# Reading a nanobody interface on a cupin barrel protein

An asparagine in a loop near the target's N terminus offers a binder something distinctive: hydrogen bonds to a run of consecutive backbone positions. The target is a Cupin 2 conserved barrel domain protein from Hyphomicrobiales, and our binder is a nanobody. All the structures and binding effects here are computed, and none has been measured at the bench.

Target sequence: MSDTPNPLDLMVVAPNNTKVLCENERVRVLEFQAKAGDHIGLHEHPEMVVYVLQRGRRSFTDEDGTVTVSDPEVGTAFIRTGRTVHTEEVLEDFRGLLIEFKG

Starting nanobody: EVQLLESGGGEVQPGGSLRLSCAASGFTLSKSTMSWYRQAPGKQREWVSVITPKGGTSYAESVKGRFTISRDNAKNTLYLQMSSLRAEDTAVYYCAKEKRPTPYRVDLYWGQGTLVTVKP

Predicted structure:
Amino acid sequence: MSDTPNPLDLMVVAPNNTKVLCENERVRVLEFQAKAGDHIGLHEHPEMVVYVLQRGRRSFTDEDGTVTVSDPEVGTAFIRTGRTVHTEEVLEDFRGLLIEFKG
Amino acid sequence: EVQLLESGGGEVQPGGSLRLSCAASGFTLSKSTMSWYRQAPGKQREWVSVITPKGGTSYAESVKGRFTISRDNAKNTLYLQMSSLRAEDTAVYYCAKEKRPTPYRVDLYWGQGTLVTVKP
């Protein structure tokens, strides 16, 4: 059946950390909120913009094992181009908007 | 033709362990994203776990630390090792193969399911 949520979608993997703020056929905007110590299991994102609402250090590990640390200031917007697949360790409480572009 | 055949279900006491198997044919299991789902009586089918071709895994919050998804590529077989079983784990368990993904929705091939009953 084609009505099944993608098991790698962040909303499926971490439903308690995400809330849909708005959505149409071109974009989905999520609020992501997490506490220090949270582990976010393997999930994927389409191309998106991240806007930081509450600064918090996070560590991402992609499927090749590459680790990237992110700690941008409140009010920072940045683009993750293309599809990404990673796990996430939340080192400090974080809140942000994920503006996902539908293909 | 894609076929998925689950086995290993049965009755088990609370706290017990059980390993489910899903024999796959018609495709190479290790080249597909594979999932386990379950459906308790009167409830909607819910996602349990996923494994990607590169071996990455994720688990539903309700089963983290108790269930392990794995595969044996030589046998073209997917597994779900379940431990510390509870009454709320009673369900028909389904193996699923990704057919046509989008970032938000997937089309899946389903097995016929195997029943797990955790006794009160």
């Amino acid at each position: 059946m084609s009505d099944t949520p993608n098991p790698l979608d962040l909303m499926v993997v971490a439903p308690n950390n995400t809330k849909v703020l708005c959505e149409n056929e071109r974009v989905r905007v999520l609020e992501f909120q997490a506490k220090a110590g949270d582990h976010i299991g393997l999930h994927e994102h389409p191309e998106m913009v991240v806007y930081v609402l509450q600064r918090g250090r996070r560590s991402f590990t992609d499927e090749d094992g590459t680790v990237t640390v992110s700690d941008p200031e409140v009010g920072t917007a940045f683009i993750r181009t293309g599809r990404t697949v990673h796990t996430e360790e939340v080192l400090e409480d974080f809140r942000g908007l994920l503006i996902e572009f539908k293909g | 033709e894609v076929q998925l055949l689950e086995s290993g279900g049965g009755e088990v006491q609370p706290g017990g362990s059980l390993r489910l198997s899903c024999a796959a044919s018609g495709f190479t299991l290790s080249k597909s994203t594979m999932s386990w789902y379950r459906q308790a009586p009167g409830k909607q089918r819910e996602w349990v776990s996923v494994i990607t071709p590169k071996g990455g895994t994720s688990y539903a919050e309700s089963v983290k630390g108790r269930f392990t998804i794995s595969r044996d590529n030589a046998k073209n077989t997917l597994y779900l090792q379940m431990s510390s079983l509870r009454a709320e784990d009673t369900a028909v368990y389904y193996c699923a193969k990704e057919k046509r993904p989008t970032p938000y929705r997937v089309d899946l091939y389903w097995g016929q399911g195997t029943l797990v009953t955790v006794k009160p």

Numbering runs sequentially along each chain, without an antibody scheme, which makes that asparagine target N6. The nanobody's CDR3 lies along target S2 through P7, with the backbone of binder T102, P103 and Y104 bonded to N6. CDR2 reaches target L42, E63 and D64, while framework Y37 and W47 rest against target T4 and P7. Each step mutates the parent, meaning the best design so far, and is judged against it.

## The CDR3 tip and the edge of CDR2

We begin with P103→Q/Y104→D. Both original residues bond to target N6 through their backbones. The tyrosine also leans on target R28 and K102 and hydrogen-bonds to E100.

The pair is predicted to destabilize the complex severely, and we keep the starting design. No reliable binding geometry emerges. Plausibly, removing proline loosens the loop while aspartate brings negative charge near target E100, but we cannot separate these effects.

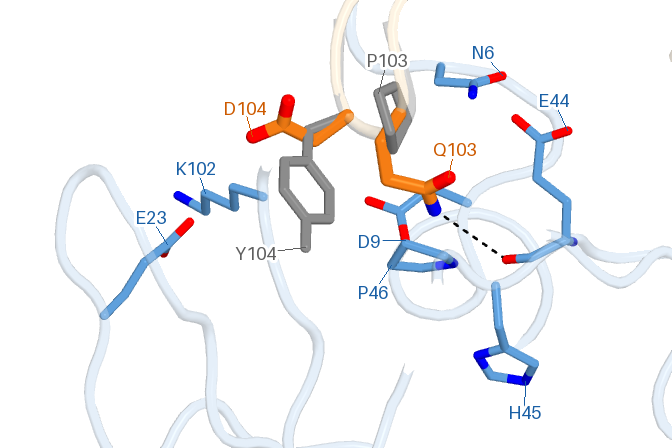
P103→Q/Y104→D near target N6, P46 and K102, with old side chains in gray, new ones in orange and target residues in blue. Here and below, any dashes link polar atoms that lie close in one sampled model; some don't hold up in repeat predictions, and the text doesn't count them.

Next comes S58→N in CDR2, where serine touches target V13 and hydrogen-bonds to the backbone of target L42.

This mutation is computed to be favorable, giving us a new parent. Asparagine keeps the L42 bond and lets go of V13. Binder W47 also loses target V12 and V13, and binder V50 loses P7. The longer amide may reach the backbone more comfortably, but the contacts alone do not explain the gain.

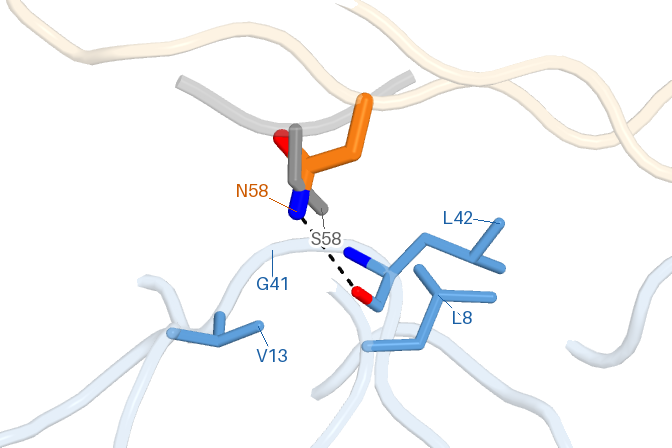
S58→N beside target V13, G41 and L42.

Back in CDR3, consider Y104→A/R105→E. The tyrosine sits against target R28, E100 and K102, and the arginine forms a salt bridge with target D3.

The prediction is highly unfavorable, so the parent stays. The variant cannot be placed with confidence. Alanine removes the ring and glutamate would face another acid, and either could be responsible.

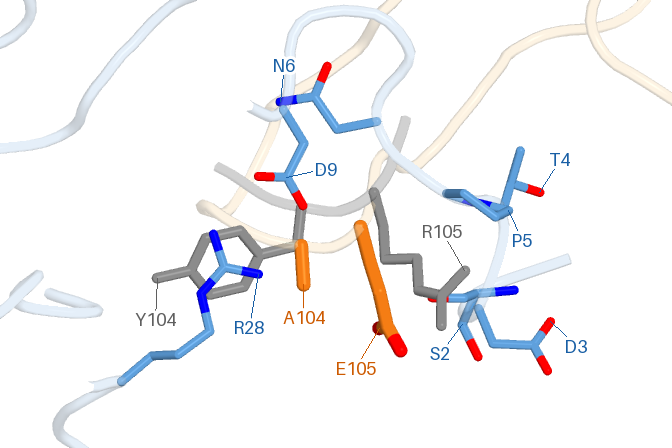
Y104→A/R105→E with target D3, N6 and R28.

Now take N58→D/Y104→L. The asparagine holds the backbone of target L42, while the tyrosine supplies its ring packing and its bond to target E100.

Together they are predicted to be very damaging and are dropped. With no trustworthy structure, we can only reason from chemistry: aspartate lacks the amide's hydrogen-bond donor, and leucine has neither a flat ring nor a hydroxyl.

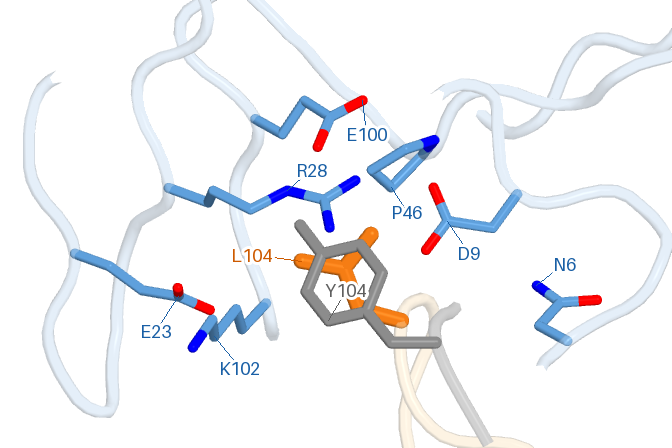
Y104→L among target R28, P46, E100 and K102.

Y104→W stands alone, exchanging the tyrosine against target R28, E100 and K102 for another aromatic residue.

A large destabilization is predicted, and tyrosine remains. The bound arrangement is again uncertain. Aromatic character seems insufficient here, perhaps because the site suits the size of a phenol and the placement of its hydroxyl.

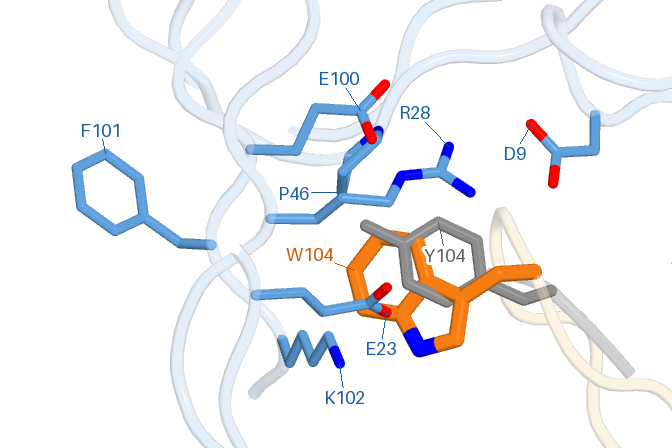
Y104→W with target D9, R28, E100 and K102.

## Along the target's N-terminal loop

The following step is P101→T/L108→P, both in CDR3. The original proline has no lasting contact with the target, and the leucine lies against target T4.

This combination is predicted to stabilize the complex, and both mutations go forward. Binder P108 still meets T4, while T101 only grazes D3. Elsewhere, binder E98 now reaches target P7, and binder R100 gains a salt bridge to E44, though it also approaches the positive R83. Relocating a proline may reshape the loop helpfully, but neither mutation can claim the credit alone.

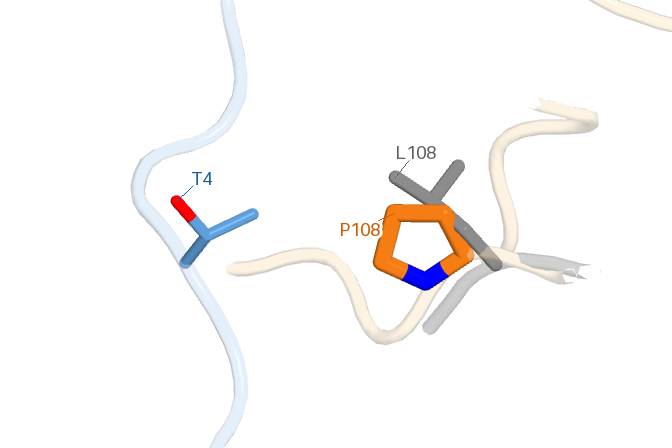
L108→P next to target T4.

With R105→Y, we replace an arginine that stretches along target D3, T4 and P5, holding D3 by both a salt bridge and a bond to its backbone.

The change is computed to be strongly unfavorable, so we retain arginine. There is no dependable model of the new contacts. Tyrosine cannot pair charges with D3, and its rigid ring may fit poorly along this loop.

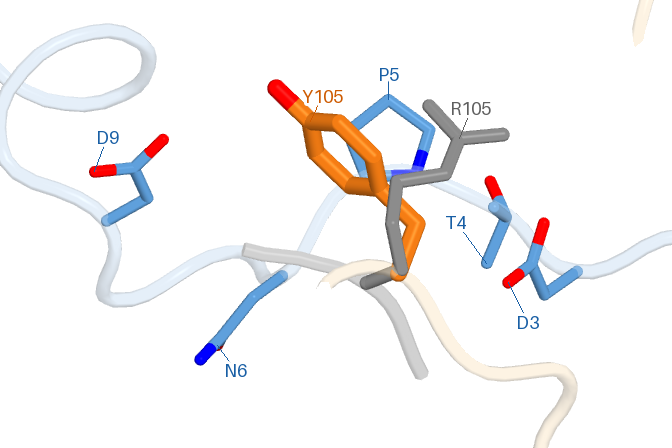
R105→Y laid onto the earlier design's pose, beside target D3, T4 and P5.

Near the base of CDR3 we come to E98→L. The glutamate rests on target P7.

Leucine is predicted to be advantageous and joins the parent. It keeps the P7 contact, and binder V50 regains its own contact with that proline. A hydrocarbon side chain probably suits the nonpolar ring better than a carboxylate, which is costly to shield from water.

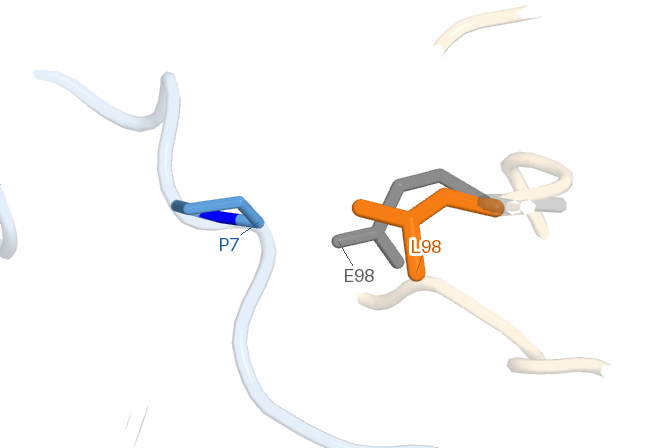
E98→L beside target P7.

V50→I adds a carbon to that CDR2 valine, which touches target P7 and L8.

The mutation is predicted to be tolerated, with essentially no change, and the parent keeps valine. Isoleucine meets the same residues, suggesting that the extra carbon finds little more to cover.

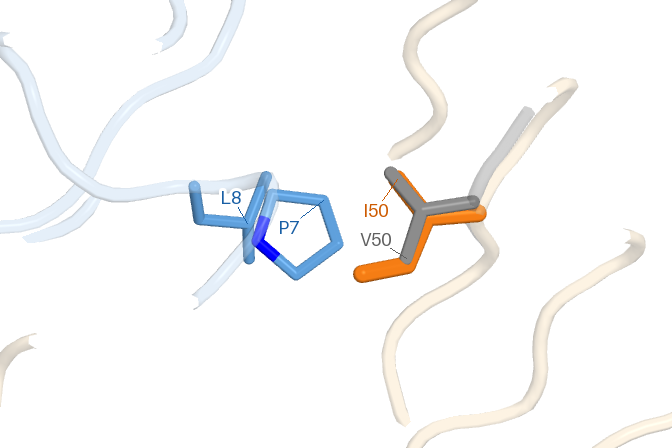
V50→I with target P7 and L8.

## The backbone pairing at target T4 and N6

Our next step is T101→S/Y104→L. In the current parent, the threonine hydrogen-bonds to target D3. The tyrosine nestles among target D9, R28, P46, E100 and K102, still bonded to E100.

The computed effect is unfavorable, and neither mutation is kept. Serine preserves the D3 bond. Leucine retains the backbone bond to N6 and contact with R28, P46 and K102, but loses D9 and E100. Binder P103 also loses its N6 bond, while W47 picks up target V12. The missing tyrosine is the likelier cause, although this step does not isolate it. The penalty is milder than with leucine earlier, but both the parent and the accompanying mutation differ.

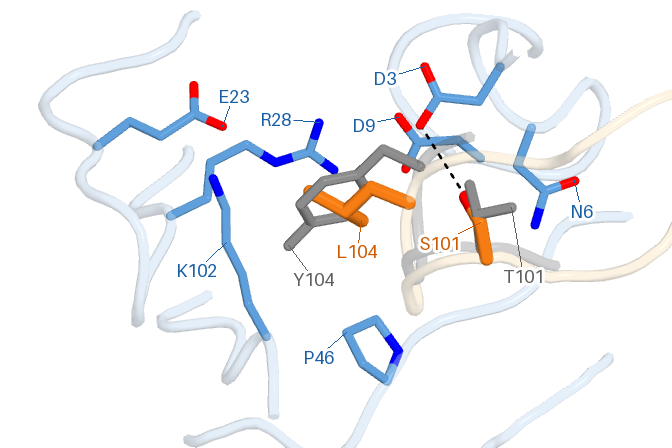
T101→S/Y104→L near target D3, N6, R28 and K102.

Then we have V106→W. This binder valine pairs backbone to backbone with target T4 and fits against T4 and N6.

Tryptophan is predicted to be severely damaging and is set aside. The backbone bond survives, and the residue now contacts N6, P7 and E44. Binder Y37 gains a bond to T4 and P108 reaches D3, but position 106 stops packing against T4 and binder Y104 loses D9. The bulky ring may distort the fit despite the added contacts.

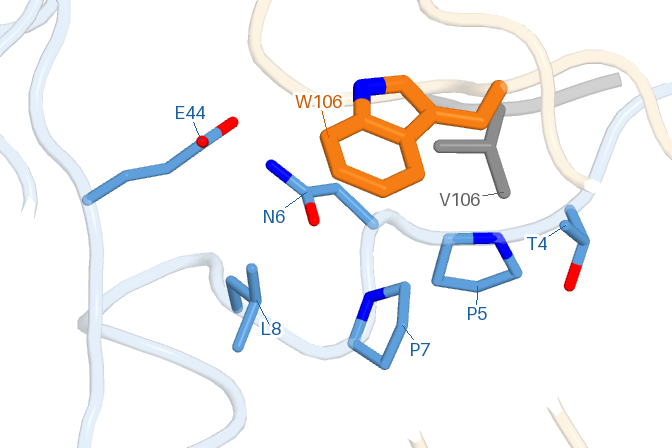
V106→W among target T4, N6, P7 and E44.

V106→L puts a slightly longer aliphatic side chain in place of the same valine against target T4 and N6.

This too is predicted to destabilize the complex greatly, leaving valine in place. Leucine touches N6 and L8, but the backbone bond to T4 disappears. Binder P103 loses N6 and P46, and V50 loses L8, although framework Y37 and W47 gain contacts. Both replacements suggest that a compact, beta-branched residue helps seat CDR3 against T4.

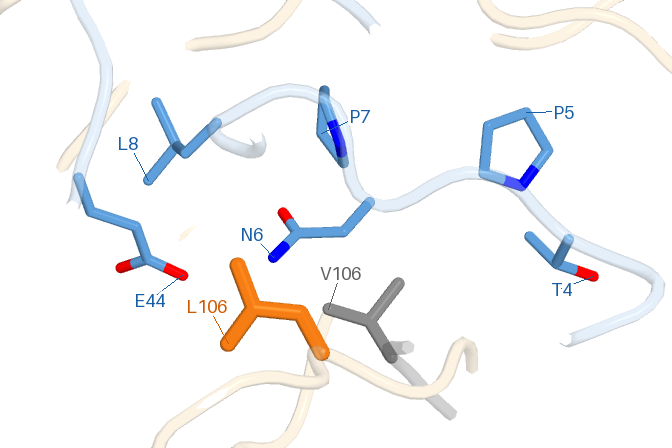
V106→L among target T4, N6 and L8.

## Charged and polar contacts around the rim

T57→Q/R100→N spans CDR2 and CDR3. The threonine just brushes target L42. The arginine makes a salt bridge with target E44 while lying against the like-charged R83.

The pair is computed to be unfavorable, and the parent is unchanged. Glutamine remains at the fringe of L42, while asparagine hydrogen-bonds to E44 and leaves R83. Losing the salt bridge may cost more than relieving the repulsion returns, though the glutamine could also contribute.

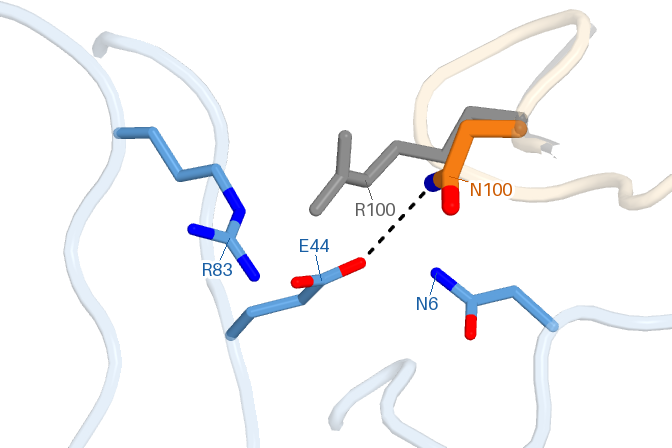
R100→N with target N6, E44 and R83.

R105→G removes the side chain that runs along target D3, T4 and P5 and pairs with the charge of D3.

Predicted stability falls, and we stay with arginine. Glycine only skims T4, P5 and N6, and its hold on D3 is gone, although binder Y37 gains contact with T4. Every replacement tried here removes the positive charge, which points to the salt bridge. Glycine may cost less than tyrosine because there is no ring to accommodate.

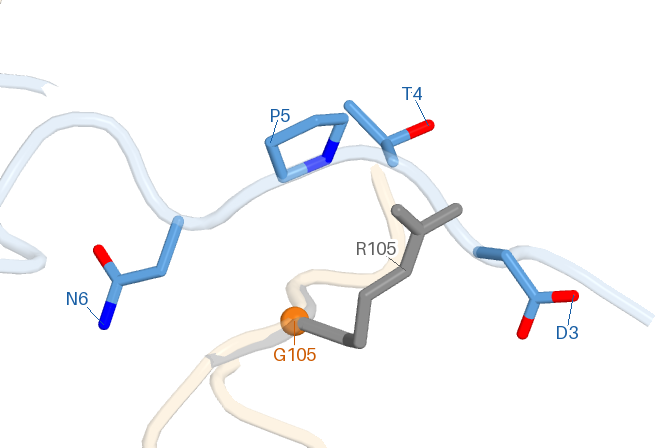
R105→G beside target D3, T4, P5 and N6.

In CDR2, T52→I replaces a threonine that hydrogen-bonds to target E63.

The computed result is neutral, so threonine stays. Isoleucine gives up that bond and settles against target L8 and L42, while binder V50 loses L8. The new nonpolar packing seems roughly to repay the losses.

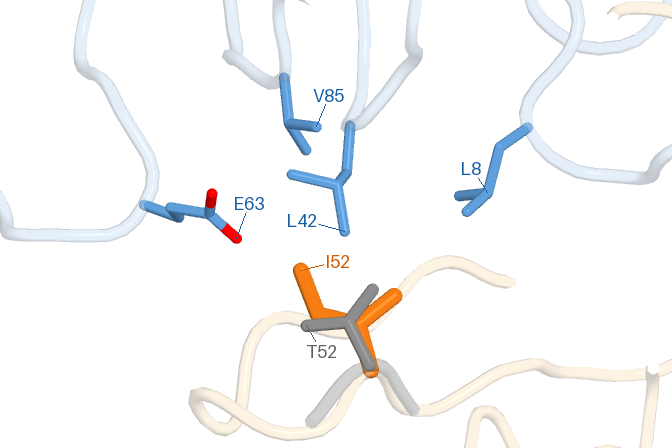
T52→I near target L8, L42 and E63.

R100→E reverses the charge of the binder arginine that bridges to target E44 and lies against R83.

The reversal is predicted to be damaging and is not adopted. Glutamate hydrogen-bonds to target N6, but sits near the negative E44 and forms no salt bridge with R83. Together with the asparagine variant, this suggests that E44 is the more important charge to complement.

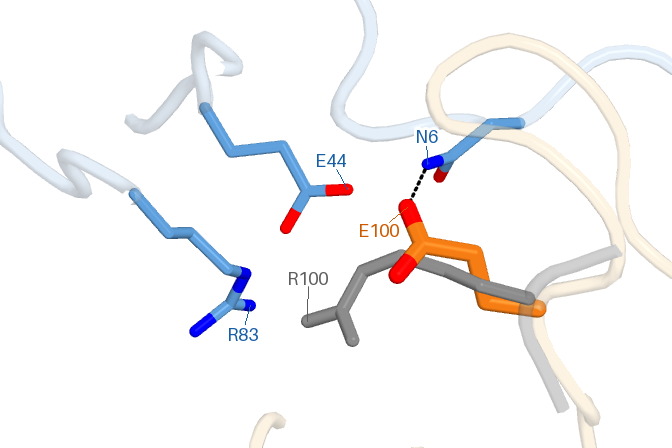
R100→E with target N6, E44 and R83.

## The whole interface

The best design carries S58→N/E98→L/P101→T/L108→P. It is predicted to form a much more stable complex than the starting nanobody, and its interface is modelled with confidence.

Final nanobody: EVQLLESGGGEVQPGGSLRLSCAASGFTLSKSTMSWYRQAPGKQREWVSVITPKGGTNYAESVKGRFTISRDNAKNTLYLQMSSLRAEDTAVYYCAKLKRTTPYRVDPYWGQGTLVTVKP

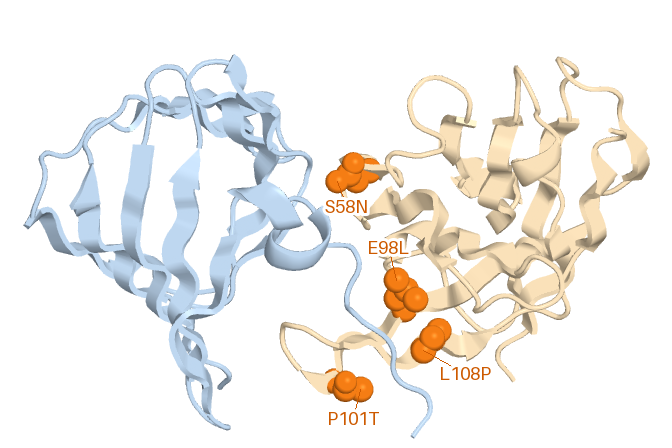
The whole final complex, with the target in pale blue, the binder in pale orange and side chains that differ from the start as orange spheres.

So what does this target want? The predictions favor a CDR3 whose backbone pairs with target T4 and N6. Along it, they favor tyrosine at binder position 104 for ring packing and the E100 bond, arginine at 105 facing D3, and a compact valine at 106. Arginine at binder position 100 is preferred opposite E44, even with R83 nearby.

Around that core, the predictions favor nonpolar cover for target P7, with leucine at binder position 98 and either valine or isoleucine at 50. Binder N58 suits the backbone of L42, T101 and P108 help as a pair, and position 52 accepts threonine or isoleucine. They argue against replacing binder Y104, enlarging V106, or removing the positive charge at 100 or 105, even when the substitute makes new contacts.